# Substitutions in a minibinder against PTS sugar transporter subunit IIA

The target was subunit IIA of a PTS sugar transporter from Desulfovibrionales, or possibly one domain of it. IIA proteins relay phosphoryl groups in bacterial phosphotransferase systems.

Target sequence: MNLSEYTHKNQIIEELSARTKNEVLAELIKPLTEKYSFLNQKEVYDVLLTRENLGTTGIGDGVAIPHGKLEHLDQVLLVTARSSSGVDFAALDHKLVHIFFLVLAPEKSAGKHLKILAFISRMLQNQAFRDAYMRARDRDELWNLINKT

Starting binder, 92 residues: MTELAKKFLKAIKEIKPENFSSEDLEIPIEMMKEVLKKGKYSKEEINELVKTHILIILGMYLDVFKKELEKHKPNLSPETVKFLEELIKEME

Backbone model:
């Protein structure tokens, strides 16, 4: 699987300004609403927050995978973002989250979103990948790292 | 959500081969389903949410889960086995 099929260089946030969980969810959406005029910030935010309230997607080891489904999508959309200082995302291991992968899927994705979520989770399990992600100097290096997977 | 889901997620992260039992898999799944029912979701929405939530966690511990599932499969309900095997297949 190549994650570059679901994202673009402009959907990489090199450094988050967000300091809270809710601010992170809102900031992750911005590259998508800037690129896709049919996406509504409030609608996407409400979907992500509703899903997050059922159980944190901060799965431990400094990573989170916020996700949700939208009726008006015809493809999976992916955003990744870094927080060097970390965000309190209510992670399962009670540690700050530094690496975010947002996944927005069509309502009728026929299980493709599950395969993408599984791939991202397996990739983020790898400590060498997490270390390389945090050492990346800029957006281009982050993009190259994602393309190798 | 909170206490039940926290116990469930902690139990999954702390599973070890020497301490694993059939109840370790069924109880967390049933607890998650009960929490989601109170949120006024359809049966299909509950199944989807449980699948995605377990799947992102299983990605972190897939090899351990595969070994433990095979060992404890006879002691798990058929519904639980089918559910977990479908998730593992999606991750492979």
């Amino acid at each position: 699987m190549n994650l570059s099929e679901y994202t673009h260089k402009n959907q990489i946030i090199e450094e988050l300004s967000a300091r809270t969980k809710n601010e992170v969810l809102a900031e992750l959406i911005k590259p998508l609403t800037e690129k896709y005029s049919f996406l509504n910030q409030k609608e996407v935010y409400d979907v992500l927050l509703t899903r997050e309230n059922l159980g944190t997607t901060g799965i431990g080891d400094g990573v989170a995978i916020p996700h949700g489904k939208l009726e008006h999508l015809d493809q999976v959309l992916l955003v990744t973002a870094r927080s060097s200082s970390g965000v309190d995302f209510a992670a399962l291991d009670h540690k700050l989250v530094h690496i975010f992968f947002l996944v927005l899927a069509p309502e009728k994705s026929a299980g493709k979103h599950l395969k993408i979520l599984a791939f991202i989770s397996r990739m983020l399990q790898n400590q060498a990948f997490r270390d390389a992600y945090m050492r990346a100097r800029d957006r281009d290096e982050l993009w190259n790292l994602i393309n190798k997977t | 959500m909170t206490e039940l889901a926290k116990k469930f997620l902690k139990a999954i992260k702390e599973i070890k081969p020497e301490n694993f039992s059939s109840e370790d898999l069924e109880i967390p799944i049933e607890m998650m389903k009960e929490v989601l029912k109170k949120g006024k979701y359809s049966k299909e929405e509950i199944n989807e949410l449980v699948k995605t939530h377990i799947l992102i966690i299983l990605g972190m511990y897939l090899d351990v889960f595969k070994k433990e599932l095979e060992k404890h499969k006879p002691n798990l309900s058929p519904e639980t086995v089918k559910f977990l095997e479908e998730l593992i297949k999606e991750m492979e």

The site on the target included a helical stretch bearing Leu114, Leu117, Ala118, Arg122 and Gln125, and another bearing Arg51 and Leu54. Strands supplied His67 and Lys69, while loops supplied Ile59, Asp61, Ile65 and Leu92.

Nothing was measured at the bench: all structures and effects on binding were computed. In each trial, a script made substitutions in the best binder so far, called the parent sequence.

## Trial 1: leucine 9 to serine, tyrosine 41 to aspartate

These substitutions were predicted to weaken binding. In the parent sequence, Leu9 rested against the target's Leu92, and Tyr41 against its Leu54. Small polar side chains would probably cover those leucines poorly, although the variant could not be placed reliably enough to check.

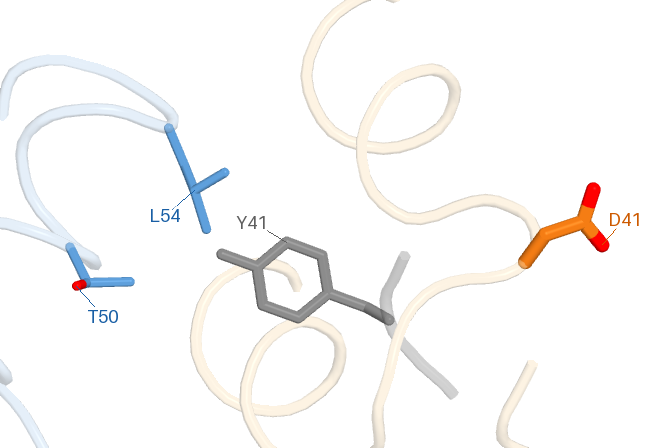
Tyrosine 41 (gray) to aspartate (orange), overlaid on the parent pose, with target Thr50 and Leu54 in blue. In every panel, a dashed line is a polar contact in that particular model; the description keeps to bonds found in a majority of the models.

## Trial 2: leucine 49 to valine, leucine 55 to lysine, glutamate 90 to methionine

Predicted binding weakened with this combination. On binder helix 3, Leu49 had met the target's Leu54, and Leu55 its Leu114, Leu117 and Ala118; binder Glu90 was peripheral. No dependable pose emerged, but putting a charged lysine against a nonpolar patch was a plausible cost.

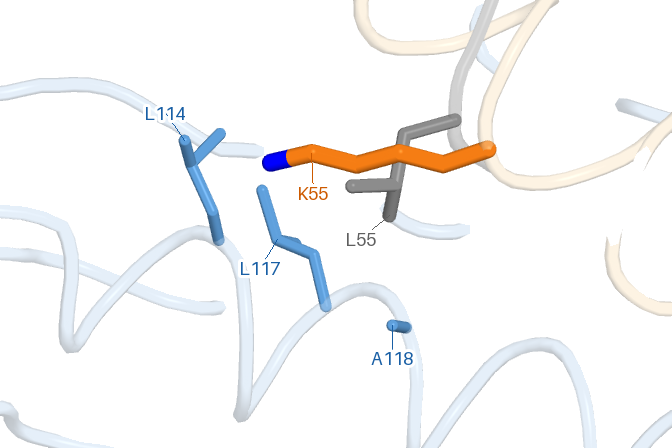
Leucine 55 to lysine, overlaid on the parent pose, with target Leu114, Leu117 and Ala118.

## Trial 3: tyrosine 41 to isoleucine, leucine 62 to isoleucine

The two isoleucines were predicted to weaken binding. Tyr41, in a binder loop, had contacted the target's Leu54, while Leu62 on helix 4 lay against its Arg122. Both replacements were hydrophobic, so shape may have mattered, but their contacts remained uncertain.

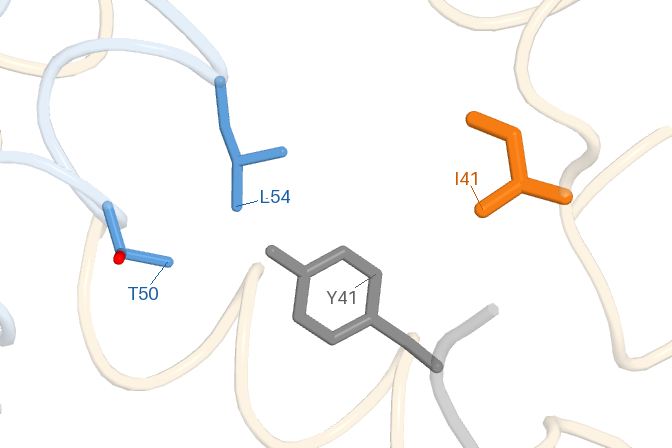
Tyrosine 41 to isoleucine, overlaid on the parent pose, with target Thr50 and Leu54.

## Trial 4: leucine 9 to arginine, glutamate 90 to alanine

Binding was expected to weaken with this pair. Binder Glu90 had only grazed the target around Leu114 and Lys115, whereas Leu9 on helix 1 sat against the target's Leu92. Arginine may have been a poor partner for that leucine, though no trustworthy structure showed it.

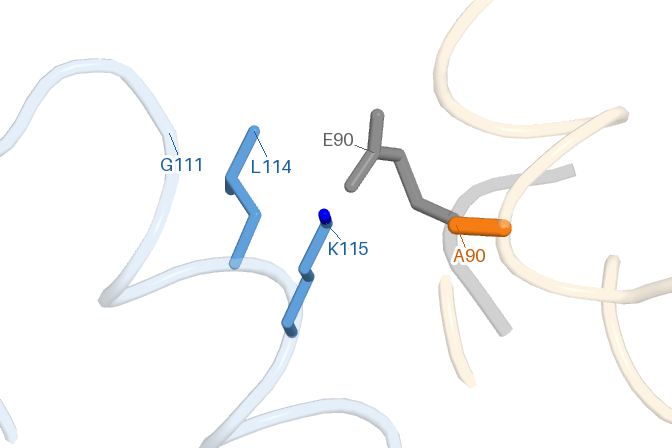
Glutamate 90 to alanine, overlaid on the parent pose, with target Gly111, Leu114 and Lys115.

## Trial 5: glutamate 48 to valine, glutamate 90 to aspartate

Together, these substitutions weakened computed binding. Binder Glu48 had formed a salt bridge with the target's Lys69 and a hydrogen bond to its His113. A valine side chain can make neither, which seemed a likelier cost than shortening the binder's marginal Glu90. The new pose was unresolved.

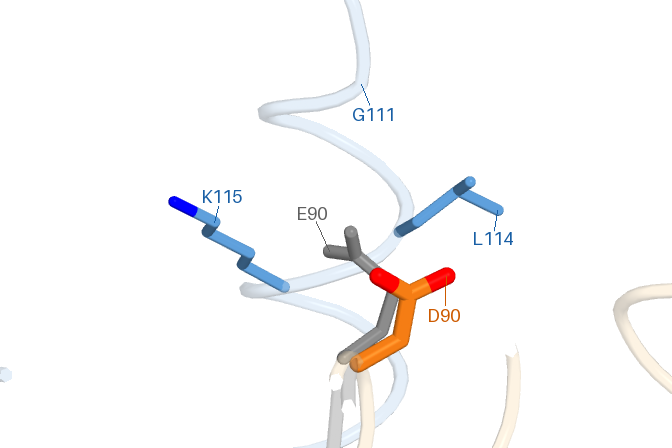
Glutamate 90 to aspartate, overlaid on the parent pose, with target Gly111, Leu114 and Lys115.

## Trial 6: leucine 36 to isoleucine, tyrosine 41 to tryptophan, histidine 53 to threonine

This set was predicted to weaken binding. Binder Leu36 and Tyr41 had both touched the target's Leu54, while binder His53 hydrogen-bonded to target Arg51 and lay over Gly55. Threonine may have been too short for that bond, or the reshaped hydrophobic pair may have fitted poorly; no reliable pose distinguished these possibilities.

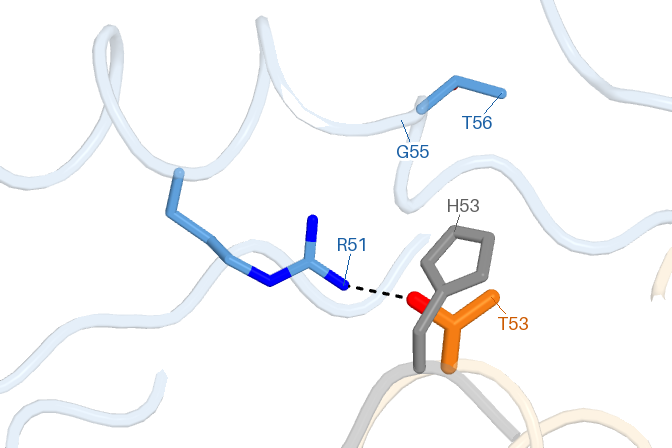
Histidine 53 to threonine, with target Arg51, Gly55 and Thr56.

## Trial 7: leucine 9 to lysine, glutamate 48 to aspartate

Modelled binding weakened with these substitutions. Aspartate preserved the charge that had paired with the target's Lys69, at a shorter reach. Lysine added a charge where leucine had covered the target's Leu92, arguably the harsher change, but neither new side chain could be located with confidence.

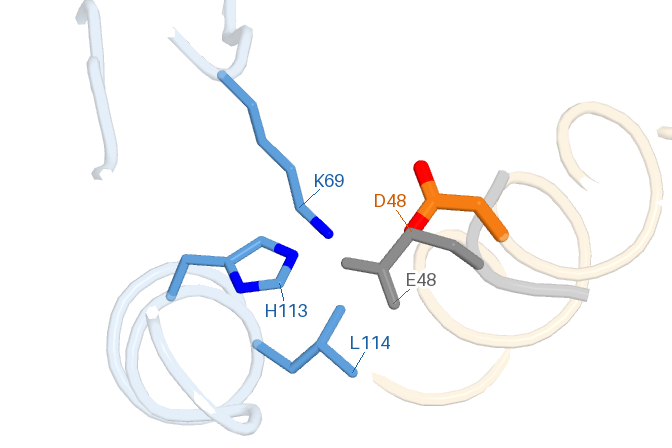
Glutamate 48 to aspartate, with target Lys69, His113 and Leu114.

## Trial 8: lysine 13 to isoleucine, isoleucine 56 to asparagine

The pair was predicted to weaken binding. Binder Lys13 had scarcely reached the target's Asp93, but Ile56 nestled among the target's Thr57, Ile59, Ile65 and Leu117, with a backbone hydrogen bond to its Ser121. The variant's placement was uncertain, though a polar amide would probably be costly to bury in that largely nonpolar pocket.

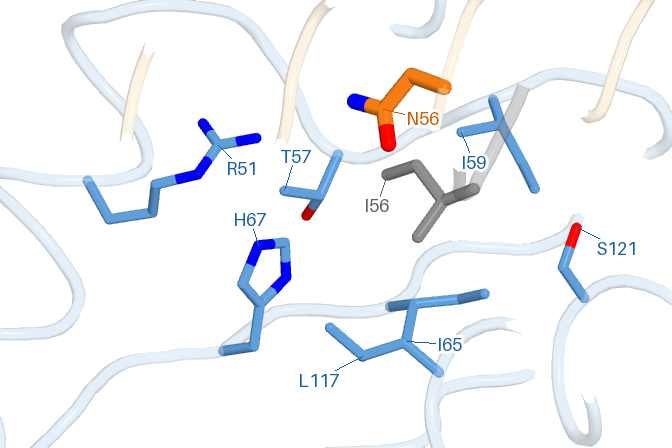
Isoleucine 56 to asparagine, overlaid on the parent pose, with target residues including Thr57, Ile59, Ile65, Leu117 and Ser121.

## Trial 9: leucine 36 to tyrosine, methionine 91 to tyrosine

Introducing both tyrosines weakened predicted binding. Binder Leu36 had leaned on the target's Leu54, and Met91 on its Ala118 and Arg122, with a backbone hydrogen bond to that arginine. Rigid rings may have fitted less easily than aliphatic chains, but there was no dependable complex to inspect.

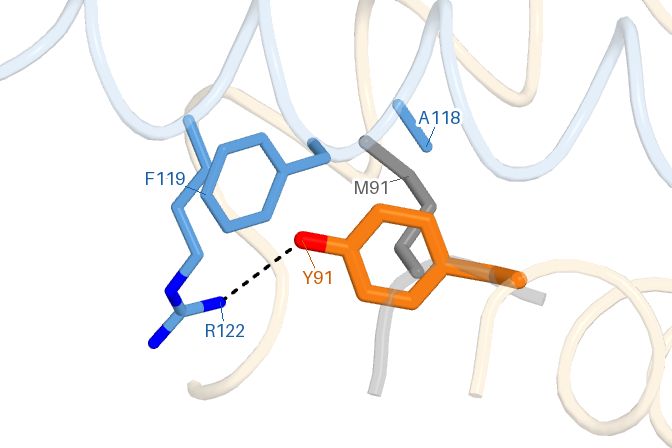
Methionine 91 to tyrosine, with target Ala118, Phe119 and Arg122.

## Trial 10: lysine 13 to arginine, glutamate 48 to aspartate

These substitutions were predicted to strengthen binding, and both entered the parent sequence. Binder Asp48 kept the salt bridge to target Lys69 and the hydrogen bond to His113, and now also packed against that histidine. Arg13, like the lysine it replaced, only brushed the target's Asp93.

Elsewhere, binder Leu36 and Tyr41 lost their packing against target Leu54, and binder Glu45 came near the target's like-charged Glu107. A closer fit by the shorter acid may have outweighed those costs, although its effect was not isolated. Because trial 7 also contained Asp48, the opposite outcomes traced to position 9, position 13 or both.

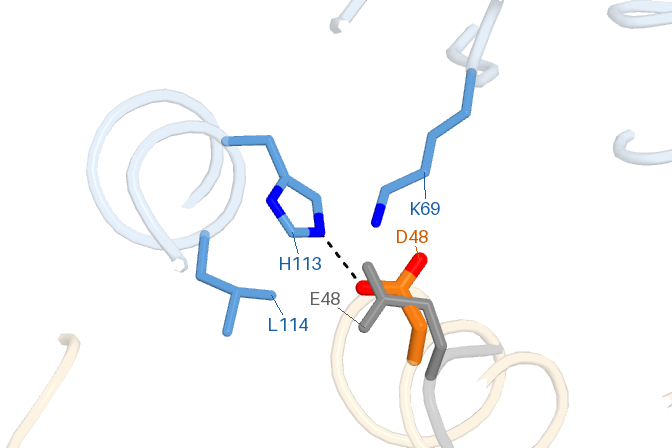
Glutamate 48 to aspartate, with target Lys69, His113 and Leu114.

## Trial 11: isoleucine 12 to arginine, tyrosine 61 to tryptophan

Predicted binding weakened sharply with this pair. Binder Ile12 had made no consistent target contact, and Tyr61 only skimmed the target's Ile59 and Asp61. These contacts did not explain the loss, and the new pose was unreliable. Arginine might have disturbed the binder's own packing.

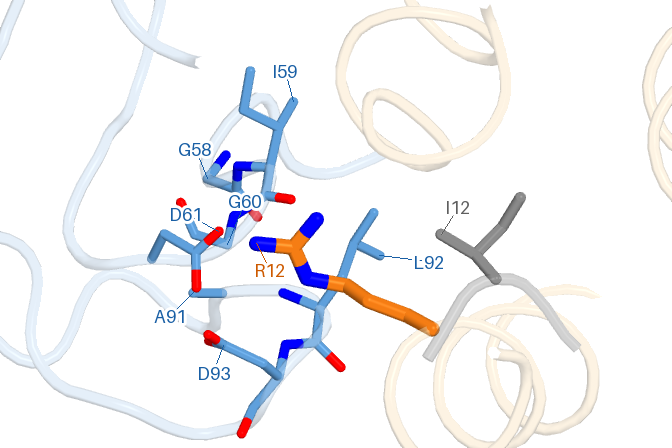
Isoleucine 12 to arginine, overlaid on the parent pose, with target residues including Ile59, Asp61, Leu92 and Asp93.

## Trial 12: aspartate 48 to glutamate, isoleucine 57 to leucine

This combination was predicted to weaken binding greatly. Binder Asp48 had engaged the target's Lys69 and His113, and Ile57 its Leu92. Charge and hydrophobicity were preserved, suggesting sensitivity to length or branching, but without a credible pose neither substitution could be singled out.

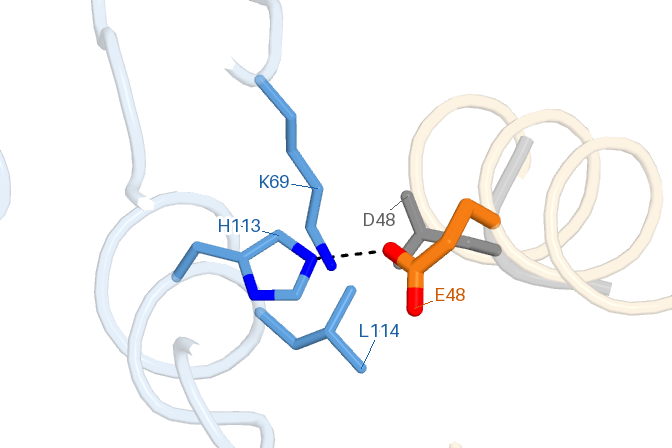
Aspartate 48 to glutamate, with target Lys69, His113 and Leu114.

## Trial 13: tyrosine 41 to phenylalanine, isoleucine 57 to asparagine

Computed binding weakened substantially with these substitutions. In this parent sequence, Tyr41 lay at the fringe of the target's Thr50 and Leu54, while Ile57 pressed against its Leu92. Making position 57 polar seemed the likelier cause, though the variant's contacts could not be established.

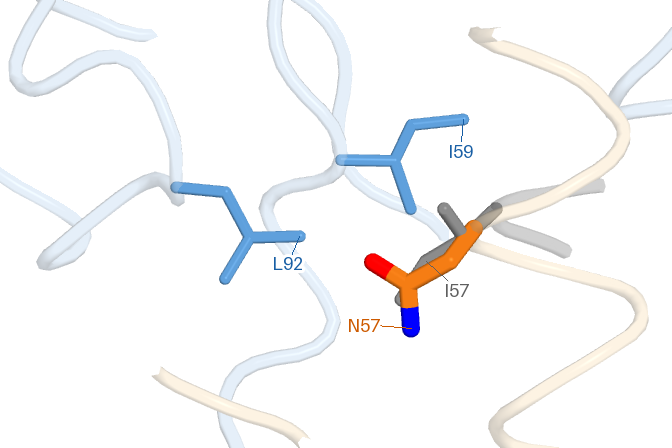
Isoleucine 57 to asparagine, with target Ile59 and Leu92.

## Trial 14: lysine 38 to glutamate, leucine 55 to isoleucine

The pair was predicted to strengthen binding greatly and was carried forward. Binder Leu55 had by now packed only against the target's Leu114, whereas Ile55 also reached its Leu117 and Ala118. Isoleucine branches nearer the backbone, which may have suited this nonpolar surface. Binder Glu38 lightly touched target Leu54, where lysine had made no lasting contact, and its charge reversal could also have contributed.

The wider interface shifted too. Binder Ala5, Tyr41 and Thr52 gained packing against target Leu92, Leu54 and His67, respectively. Binder Met60 lost its packing against the target's Ile59 and Asp61, as did binder Leu62 against target Arg122.

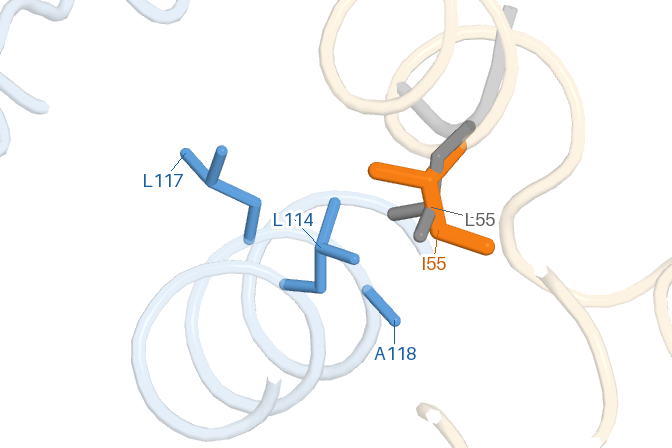
Leucine 55 to isoleucine, with target Leu114, Leu117 and Ala118.

## Trial 15: threonine 52 to tyrosine, glycine 59 to histidine

Binding was expected to weaken markedly with these substitutions. Binder Thr52 had hydrogen-bonded to the target's His67 and fitted among that residue, Leu114 and Leu117. Binder Gly59 just skirted the target helix around Ser121. Much larger side chains could have crowded either spot, although no reliable pose confirmed a clash.

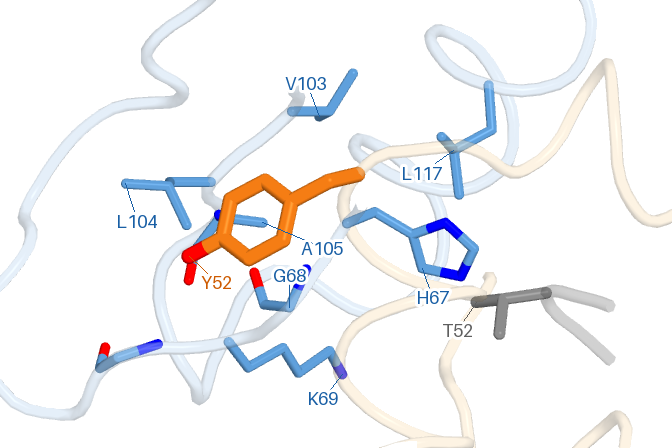
Threonine 52 to tyrosine, overlaid on the parent pose, with target residues including His67, Lys69, Val103 and Leu117.

## Trial 16: lysine 51 to alanine, leucine 58 to glutamate

These substitutions greatly weakened predicted binding. Binder Lys51 had lain against the target's Leu114, presumably through its hydrocarbon stem, most of which alanine lacks. Binder Leu58 had hardly touched target Gln125, so any harm from glutamate may have arisen within the binder. The new arrangement was undetermined.

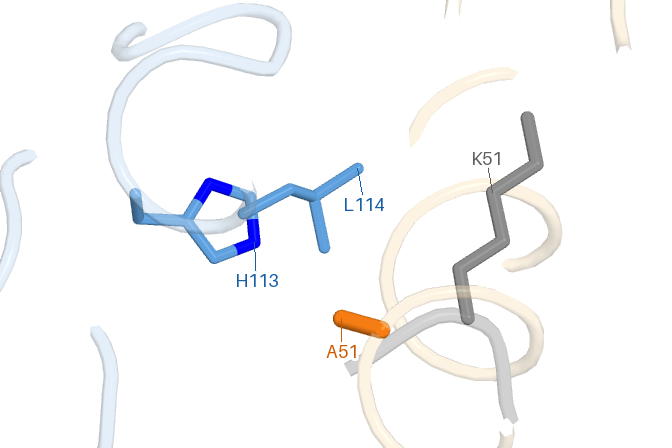
Lysine 51 to alanine, with target His113 and Leu114.

## Trial 17: leucine 58 to isoleucine, methionine 60 to glutamine, glutamate 68 to glutamine

This set was predicted to strengthen binding and joined the parent sequence. Binder Gln60 retained methionine's packing and backbone hydrogen bond with target Gln125 and added packing against Arg122; an amide may have suited these polar neighbours. Binder Ile58 remained marginal beside target Gln125, and Gln68 stayed off the interface. Binder Leu87 also gained contact with target Leu114. No single substitution could take the credit.

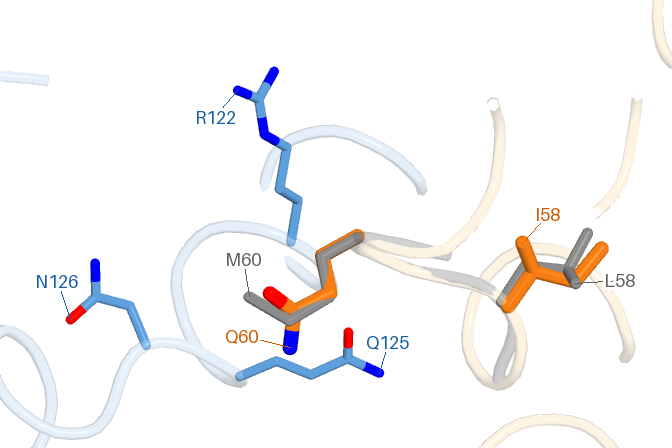
Methionine 60 to glutamine and leucine 58 to isoleucine, with target Arg122, Gln125 and Asn126.

## Trial 18: leucine 9 to isoleucine, glutamate 38 to lysine, leucine 49 to glutamate

Modelled binding weakened steeply with this combination. Binder Ile9 kept contact with the target's Leu92 and added its Ile59, while Glu49 stayed against target Leu54 and formed a salt bridge with Arg51. Binder Lys38 lost glutamate's faint contact with that leucine.

Elsewhere, binder Asp48 gained a hydrogen bond to target His113 and Ile55 gained packing against target Leu117, while binder Leu87 lost its packing against target Leu114. The contacts alone did not explain the decline. Partly burying Glu49 or reversing the charge at position 38 may have cost more than the new interactions returned.

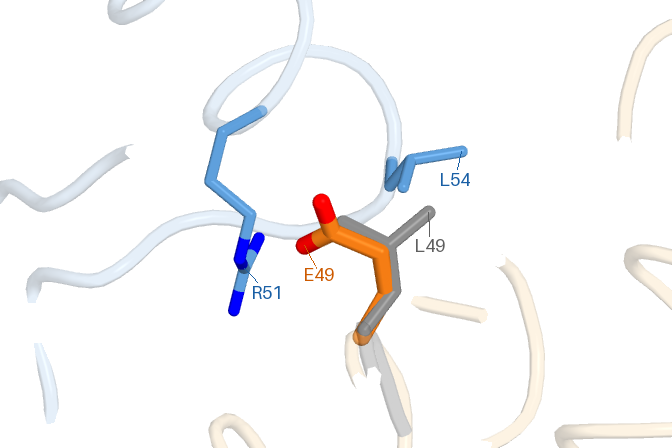
Leucine 49 to glutamate, with target Arg51 and Leu54.

## The resulting design

The best design came from trial 17 and was predicted to bind far more strongly than the start, with a confidently modelled interface. It carried Arg13, Glu38, Asp48, Ile55, Ile58, Gln60 and Gln68.

Final sequence: MTELAKKFLKAIREIKPENFSSEDLEIPIEMMKEVLKEGKYSKEEINDLVKTHIIIIIGQYLDVFKKQLEKHKPNLSPETVKFLEELIKEME

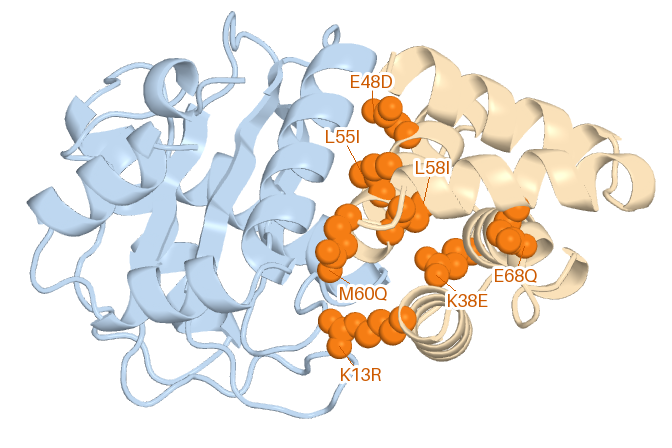
The final complex, with the target pale blue, the binder pale orange and side chains differing from the start as orange spheres.

## What this target wants from a binder

The predictions favored an interface built on binder helix 3, although substitutions always came in groups, so preferences at single positions remained inferences. At its centre were branched hydrophobic side chains: Ile55 against the target's Leu114 and Ala118, Ile56 among its Thr57, Ile59, Ile65 and Leu117, and Ile57 against its Leu92. Binder Leu9 also covered target Leu92, Tyr41 and Leu49 covered target Leu54, and Lys51, Leu87 and Met91 gathered around target Leu114.

Around that packing, the predictions favored matched polar partners: a short acid at position 48 for target Lys69, a small threonine at 52 for target His67, histidine at 53 for target Arg51, and glutamine at 60 beside target Arg122 and Gln125. In the final model, binder Arg13 also formed a salt bridge with the target's Asp61 and a hydrogen bond to its Ile59 backbone.

The predictions disfavored variants with polar or charged side chains at binder positions 9, 12, 49 and 55 to 58, large rings at 52 and 59, or replacements for Tyr41. They favored keeping the target's leucines covered by closely fitting nonpolar groups, even over a variant that offered an extra salt bridge.